Reading a minibinder interface, swap by swap

The target is an SRPBCC domain-containing protein from an unclassified Leucobacter, possibly just one domain of it. Its site is mainly a face of beta strands, bordered by loops and helices. The binder has 63 residues and two helices. Nothing here was measured: all structures and binding effects are computational predictions.

Target sequence: MIPLGPVVARTRTVASRELVWDFIADAEKRETWWPDLNLTAELGAELTEQWSEGDGDAAVGRDAYGTVDVCSMGHAIGFRWRERGDETETAVLITLRAFDGGTSVTVTETGFDKLPNGAARASASLEGWSALLRYLIEALAARVPKPASPASEPAAEPAA

Starting binder: MYEISRSGLSPEEQKEFEKLIEQVLKHLGPFNDGDSPDFFRILQQVFESLLDEEDEDVTLEEV

Structure prediction before any mutation:
């Protein structure tokens, strides 16, 4: 059984900490791997993440909103957010650590123990962050925006 | 409260590091249930994820 403590997802890239920061904080670069996040990397800025797949009762998706509460250029960005309708927030912190050979990216999300169905939601969060981090690595490896079709962004998505 | 230090920083870098620490403590503060062992472990994990591998020793002290 997965504990309701923080969800933690990690990855490594050969990209410098500064380049990884740009891909997280700059809206144009972030669009290449996390297009559904609308965020300005400034303390107190509001953010949203909105997407849906499927129709009717089978639809899955996100409708989250929040506020940036950690912003240290090149090192960390964090925000507190909630799904529309939730009474409490979770807190997301993305941290960058340089090592000899590149950058380690860690995403930590805390607060699932206060939510209804928190274990299921924490499991979904881990899957989502793991997929997003993989997309980030792919975008960094290309070093340019993909020549994407906006209407069919992930044509062959993993079951994330 | 916690006191966190990192060697090798210029005065400006030290101030920015201290600002980051304060932000992170506030970010995590609402999830401190009063049982400090779990919160302390989360805090340690977060700060370890921030520290560049080439950095000198960093200390986390409860003040």
């Amino acid at each position: 059984m997965i504990p309701l403590g923080p969800v933690v997802a990690r990855t490594r890239t050969v990209a410098s900490r500064e380049l990884v920061w740009d891909f997280i904080a700059d809206a144009e670069k972030r669009e290449t791997w996390w297009p559904d996040l609308n965020l300005t990397a400034e303390l107190g800025a509001e953010l949203t993440e909105q997407w849906s797949e499927g129709d009717g009762d089978a639809a899955v998706g996100r409708d989250a909103y929040g506020t940036v509460d950690v912003c240290s250029m090149g090192h960390a960005i964090g925000f507190r957010w909630r799904e529309r309708g939730d009474e409490t927030e979770t807190a997301v912190l993305i941290t960058l650590r340089a090592f000899d050979g590149g950058t380690s990216v860690t995403v930590t999300e805390t607060g699932f123990d206060k939510l209804p169905n928190g274990a299921a939601r924490a499991s979904a969060s881990l899957e989502g962050w793991s997929a997003l981090l993989r997309y980030l690595i792919e975008a960094l490896a290309a070093r340019v925006p993909k020549p994407a079709s906006p209407a069919s962004e992930p044509a062959a998505e993993p079951a994330a | 409260m916690y006191e966190i230090s990192r060697s090798g920083l210029s005065p400006e870098e030290q101030k920015e590091f201290e600002k980051l620490i304060e932000q992170v403590l506030k970010h995590l503060g609402p999830f401190n249930d009063g049982d400090s062992p779990d919160f302390f472990r989360i805090l340690q994990q977060v700060f370890e994820s921030l520290l560049d591998e080439e950095d000198e020793d960093v200390t986390l002290e409860e003040v």

Every swap is in the binder, and each mutant is made from and compared with the running best, initially the starting design.

1. What does S5D/G29S/P30R/D33P do? Loop residue D33 forms a salt bridge with target K114 near the like-charged D113, P30 grazes target R80, and the others lack steady contacts. Prediction: The swaps are harmless together, and the running best stays. R30 pairs with target E89 but sits near positive R80, while P33 loses the bridge. One mixed electrostatic arrangement may simply replace another.

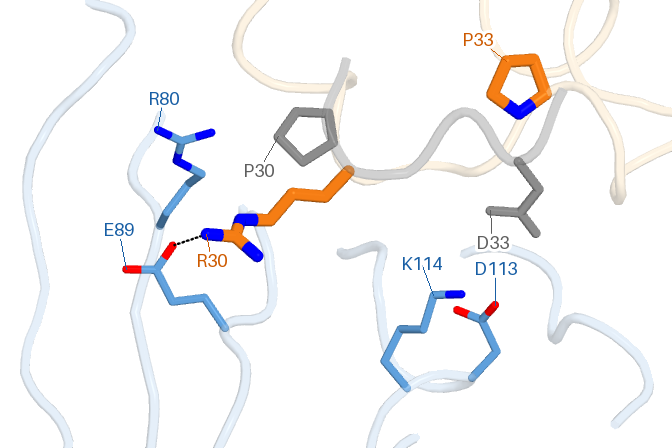
P30R/D33P with target R80, E89, D113 and K114; old side chains are gray, new ones orange and target residues blue. Here and below, any dashes link polar atoms that lie close in one sampled model; only those that persist from model to model count as bonds in the text.

2. How does L20Y/Q23V/F31H/Q45I fare? In helix 1, L20 touches target S72, and Q23 meets target L43 and V70 and hydrogen-bonds to the C71 backbone. Loop residue F31 lies against target T90, A91, T110 and G111; Q45, in helix 2, grazes target V8 and R10. Prediction: It ranks far worse, with no reliable pose. Valine cannot make glutamine's side-chain hydrogen bond and histidine is more polar than phenylalanine, so either could contribute.

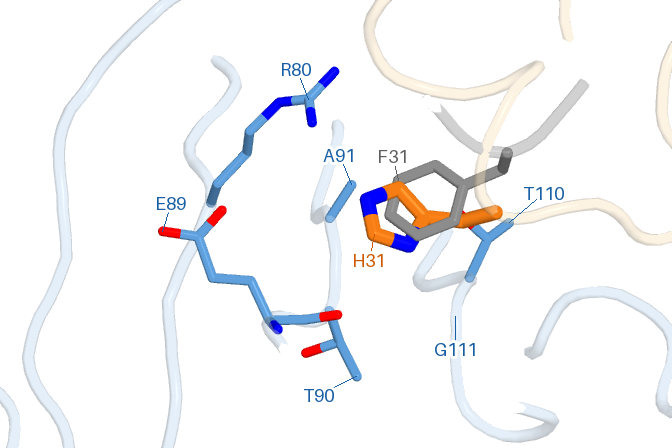
F31H with target T90, A91, T110 and G111.

3. Does E54D matter? E54, in the binder's tail, has no steady partner. Prediction: The ranking is about level, and the swap is not kept. D54 also makes no lasting contact, so shortening this acid probably changes little.

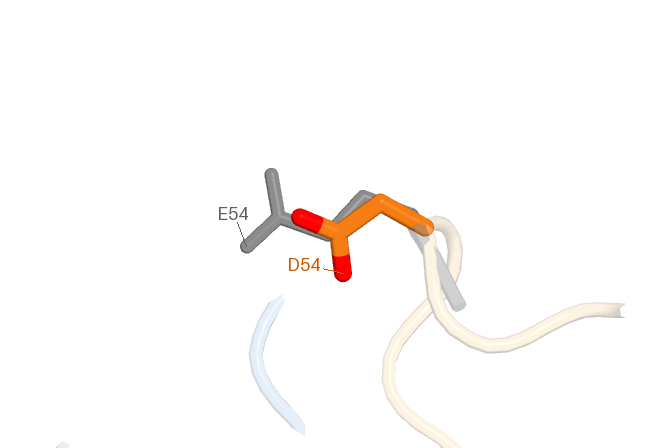
E54D, with no target residue near enough to draw.

4. What follows from Q23Y/V24I/P30Y/D52T? Q23 bonds to the target's C71 backbone, V24 touches target L93, and P30 grazes target R80. Tail residue D52 pairs with target R17 and bonds to the A98 backbone. Prediction: Affinity falls sharply in the model, and the placement is uncertain. Bulkier residues may crowd helix 1 against the strands, though no swap is isolated.

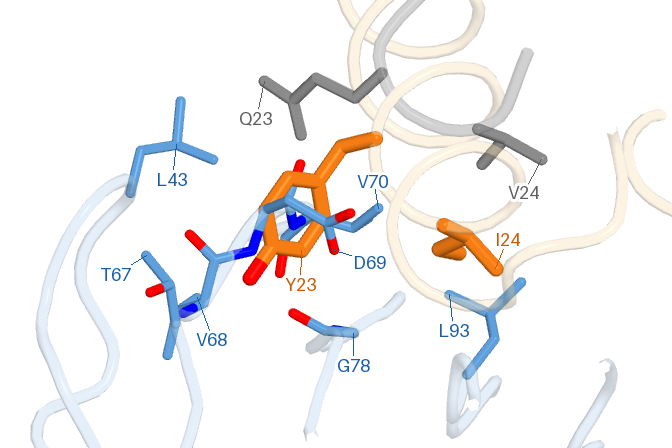
Q23Y/V24I, overlaid on the earlier pose, with target L43, V70 and L93.

5. What about V24L/S49V/L50I/L51R? V24 touches target L93. In helix 2, S49 hydrogen-bonds to target T95, L50 rests on target H75 and T95, and L51's backbone bonds to target R97. Prediction: The mutant ranks worse and has no dependable pose. Valine and isoleucine branch close to the backbone, which may suit this helix end poorly.

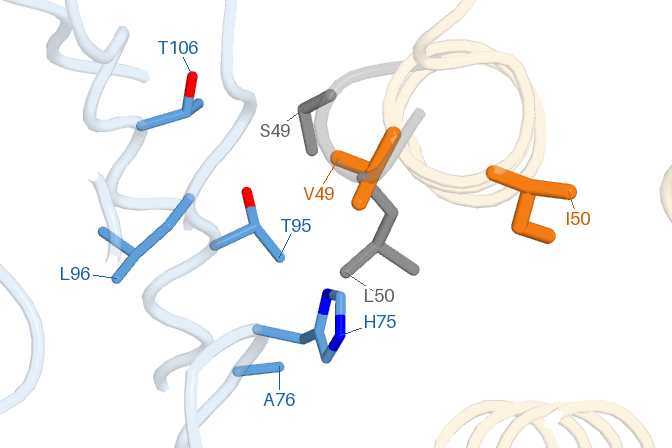
S49V/L50I, overlaid on the earlier pose, with target H75, T95 and T106.

6. What does N32L change? N32 follows F31 in the loop between the helices and has no steady contact. Prediction: The swap stabilizes the modelled complex, and this mutant becomes the running best. L32 packs against target T110, probably adding nonpolar burial beside F31. Elsewhere, binder L20, V24 and D38 gain contacts with target A76, V70 and P6, respectively. D33 loses its salt bridge, and S49 and L50 lose their contacts with target T95.

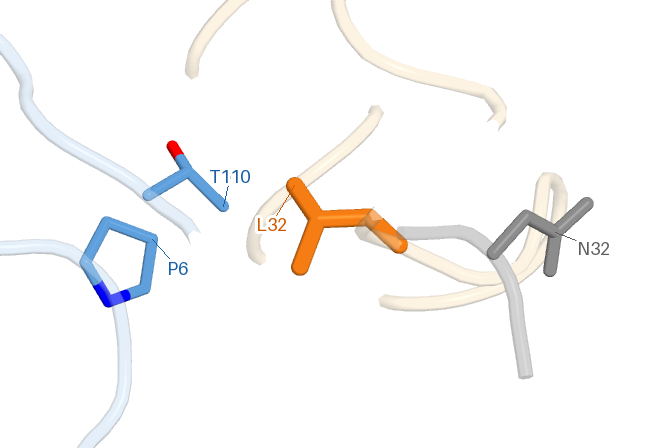
N32L with target P6 and T110.

7. How does L28M/F31D/Q45A/D52S compare? L28 brushes target T110, and F31's patch now includes target R80 and E89. Q45 hydrogen-bonds to target T108, and D52 pairs with target R17. Prediction: It comes out behind. D31 gains salt bridges to target R80 and K114 and a hydrogen bond to T110, but leaves T90 and A91. A45 only grazes target T95, and M28 and S52 hold nothing steadily. The new charge pairs may not repay the lost aromatic packing and Q45 bond.

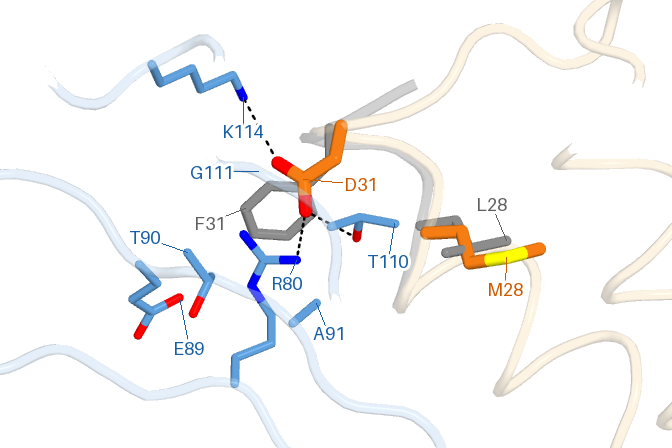
F31D/L28M with target R80, A91, T110 and K114.

8. What is the effect of D38E/V46I/D52R/L60Q? In helix 2, D38 touches target P6 and V46 skims target L93 and T95. D52 pairs with target R17, while L60 is free. Prediction: The swaps destabilize the modelled complex. I46 packs on target L93, but E38 leaves P6, and R52 lies against the like-charged target R97. Binder F31 also loses target T110, and S49 its backbone bond to target H75. These losses, perhaps with charge repulsion, could outweigh the gain.

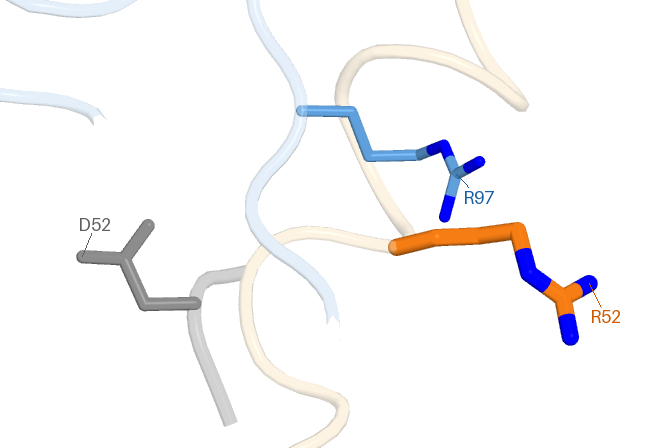
D52R with target R97, the old binder overlaid on the new pose.

9. Where does Q23I/F31S/E48G/L60W rank? Q23 and F31 hold their usual patches around target V70 and A91, E48 leans on target R97, and L60 has no partner. Prediction: It ranks far worse, and its contacts cannot be read reliably. Plausible causes include losing the Q23 amide and F31 ring, and loosening helix 2 with glycine.

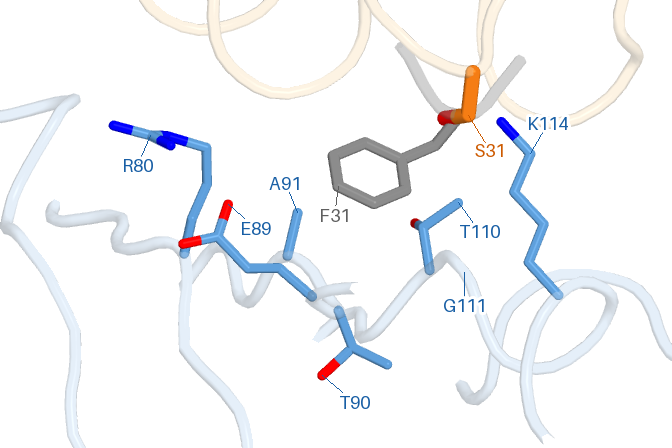
F31S, overlaid on the earlier pose, with target T90, A91, T110 and G111.

10. What happens with E16K/L20P/D52I/V58M? E16 grazes target S72, L20 contacts target S72 and A76, D52 bridges to target R17, and V58 brushes target R97. Prediction: Computed affinity hardly moves, so the running best stands. P20 still touches target S72, I52 packs on target R97 and A98, and binder S49 gains hydrogen bonds to target H75 and the L96 backbone. Proline usually strains a helix, and the contacts do not explain its tolerance here.

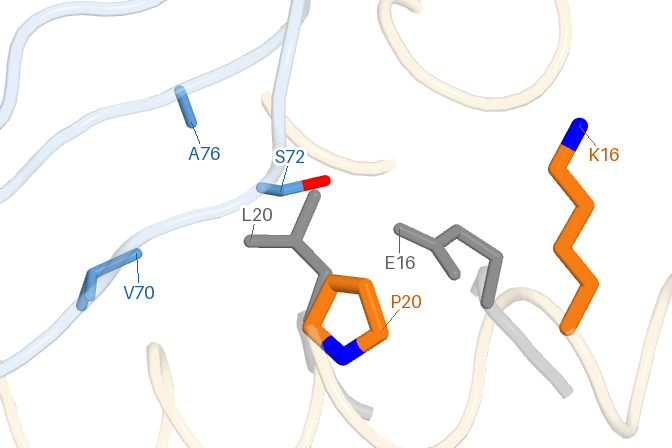
L20P/E16K with target V70, S72 and A76.

11. What does F40L/S49A/L50F/E53R bring? S49's backbone bonds to target H75, and L50 rests against that same histidine. F40 and E53 have no steady partners. Prediction: The mutant comes out ahead, and all four swaps are carried forward. A49 keeps the backbone bond and adds packing on target T95, while F50 stays on H75. L40 and R53 remain free, and binder L20 loses target A76. Helix-friendly alanine and a ring beside histidine may help, but neither is tested alone.

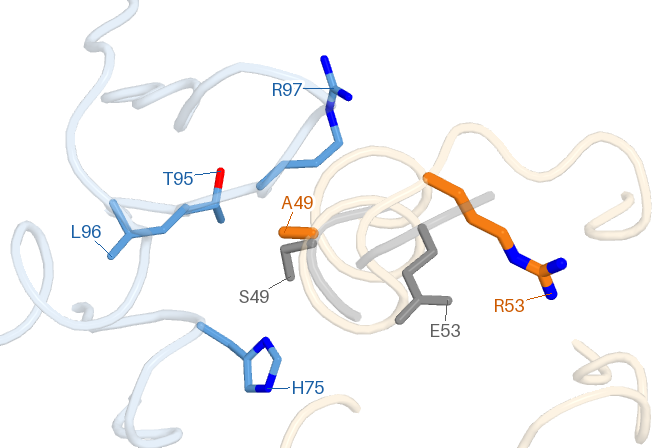
S49A/E53R with target H75, T95 and R97.

12. How does Q23T/F31Y/E48K/A49F do? Q23 bonds to the target's C71 backbone, F31 covers the patch around target A91, E48 skims target R97, and A49 sits against target H75 and T95. Prediction: The set is very harmful, leaving no trustworthy pose. Threonine may be too short for Q23's bond, and phenylalanine too large at 49. Tyrosine's added hydroxyl cannot be judged separately.

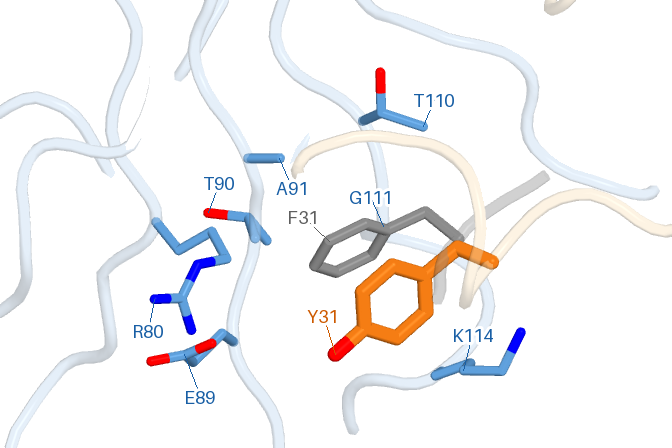
F31Y, overlaid on the earlier pose, with target R80, E89, A91 and T110.

13. Does R41K/Q44K/R53K/T59I alter anything? None of these helix 2 and tail residues steadily touches the target. Prediction: It ranks about the same and is not adopted. K53 grazes target R97, and binder E54 gains a salt bridge to that arginine. Such peripheral contacts probably add little.

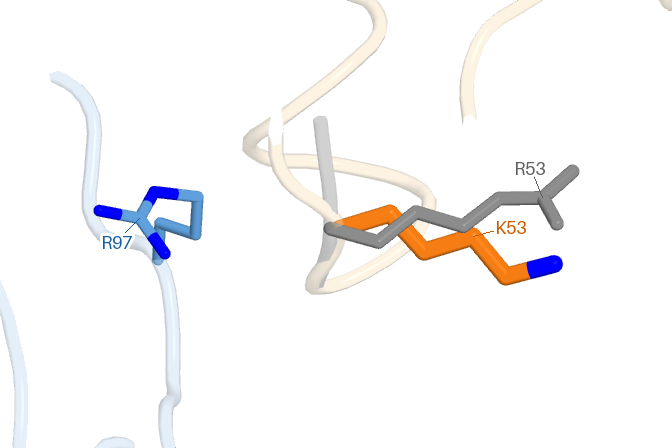
R53K with target R97.

14. What comes of V24W/H27L/I42S/A49W? H27, in helix 1, hydrogen-bonds to target D69 and the V92 backbone while nestling against V70, G78, F79 and A91. V24 touches target V70, I42 target T108, and A49 target H75 and T95. Prediction: It falls far behind, with no settled placement. Leucine cannot replace histidine's hydrogen bonds, and the tryptophans may not fit, so the cause stays open.

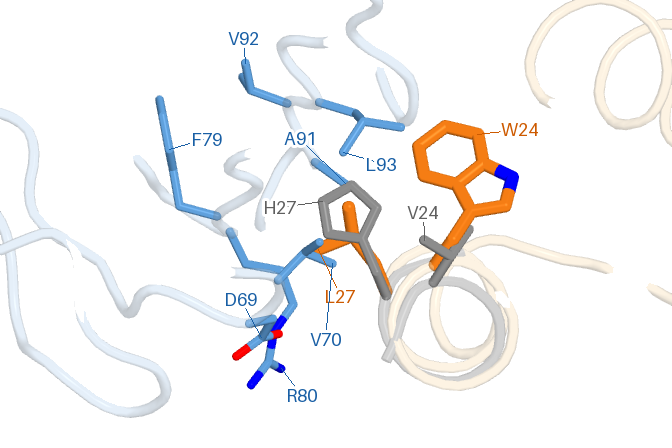
H27L/V24W with target D69, V70, V92 and L93.

15. How about D38N/V46G/A49V/F50P? Along helix 2, D38 touches target P6, V46 skims target L93 and T95, A49 meets target H75 and T95, and F50 rests on H75. Prediction: Modelled affinity drops steeply, and the pose shifts. N38 bonds to the target's L4 backbone and G46's backbone to target T95, but V49 and P50 lose their contacts, and binder L32 leaves target T110. Glycine and proline may unsettle this helix, despite some new contacts elsewhere.

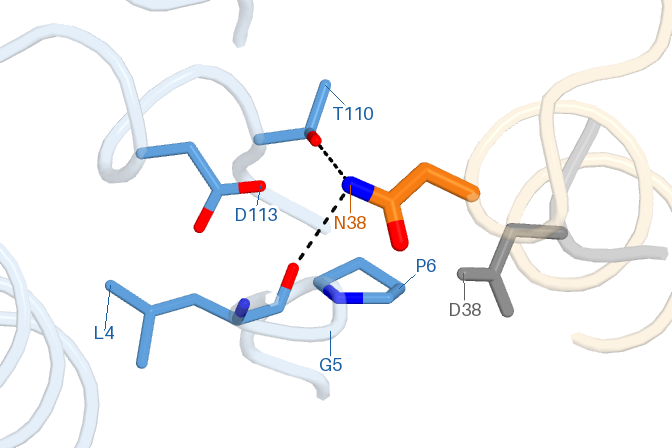
D38N with target L4, G5 and P6.

16. What does D52K do alone? D52 pairs with target R17, packs on target A98 and bonds to its backbone. Prediction: The swap is harmless, and the running best is unchanged. K52 holds no steady contact, suggesting that D52's interactions are dispensable and unlikely to explain the earlier setbacks involving this position.

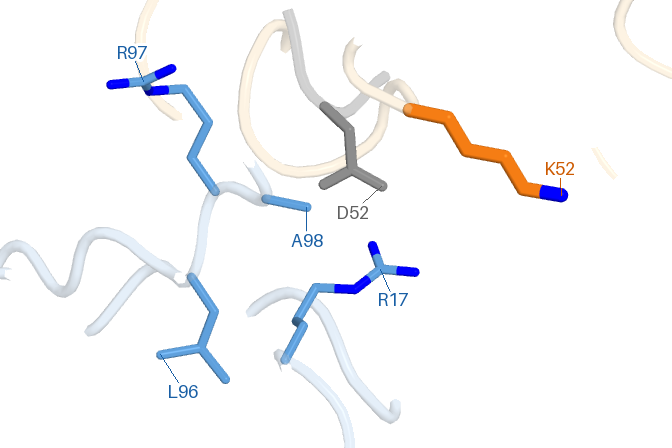
D52K with target R17, R97 and A98.

The overall best is mutant 11, carrying N32L/F40L/S49A/L50F/E53R. It ranks far better than the start, with a confidently predicted interface.

Final binder: MYEISRSGLSPEEQKEFEKLIEQVLKHLGPFLDGDSPDFLRILQQVFEAFLDREDEDVTLEEV

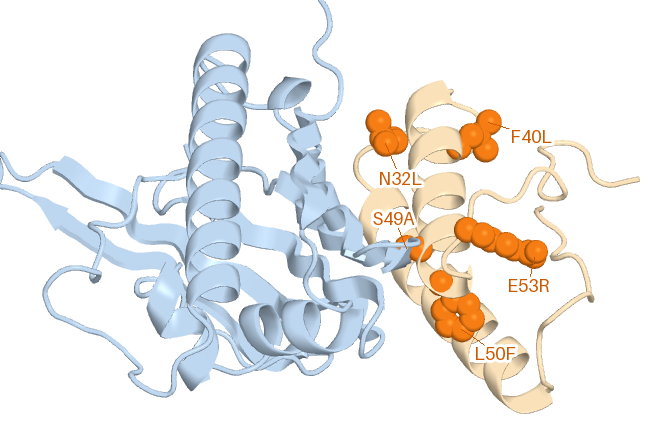
The final complex, with the target pale blue, the binder pale orange and side chains changed from the start as orange spheres.

The predictions favor a binder that combines directed hydrogen bonds with close nonpolar packing. In helix 1, that means glutamine at 23 reaching the target's C71 backbone, compact valine at 24 against target V70, and histidine at 27 bonding to target D69 and V92. In the loop, they favor phenylalanine at 31 over the target's A91 patch and leucine at 32 on target T110. In helix 2, they favor small alanine at 49 against target T95, with phenylalanine at 50 on target H75. Only L32's benefit is isolated; the other preferences are inferred from grouped swaps and contacts.

The predictions argue against replacing Q23, H27 or F31, enlarging 24 or 49, or putting glycine or proline late in helix 2. Salt bridges from binder positions 33, 52 and 54 appear to matter little, so they are a poor trade for packing against the strands.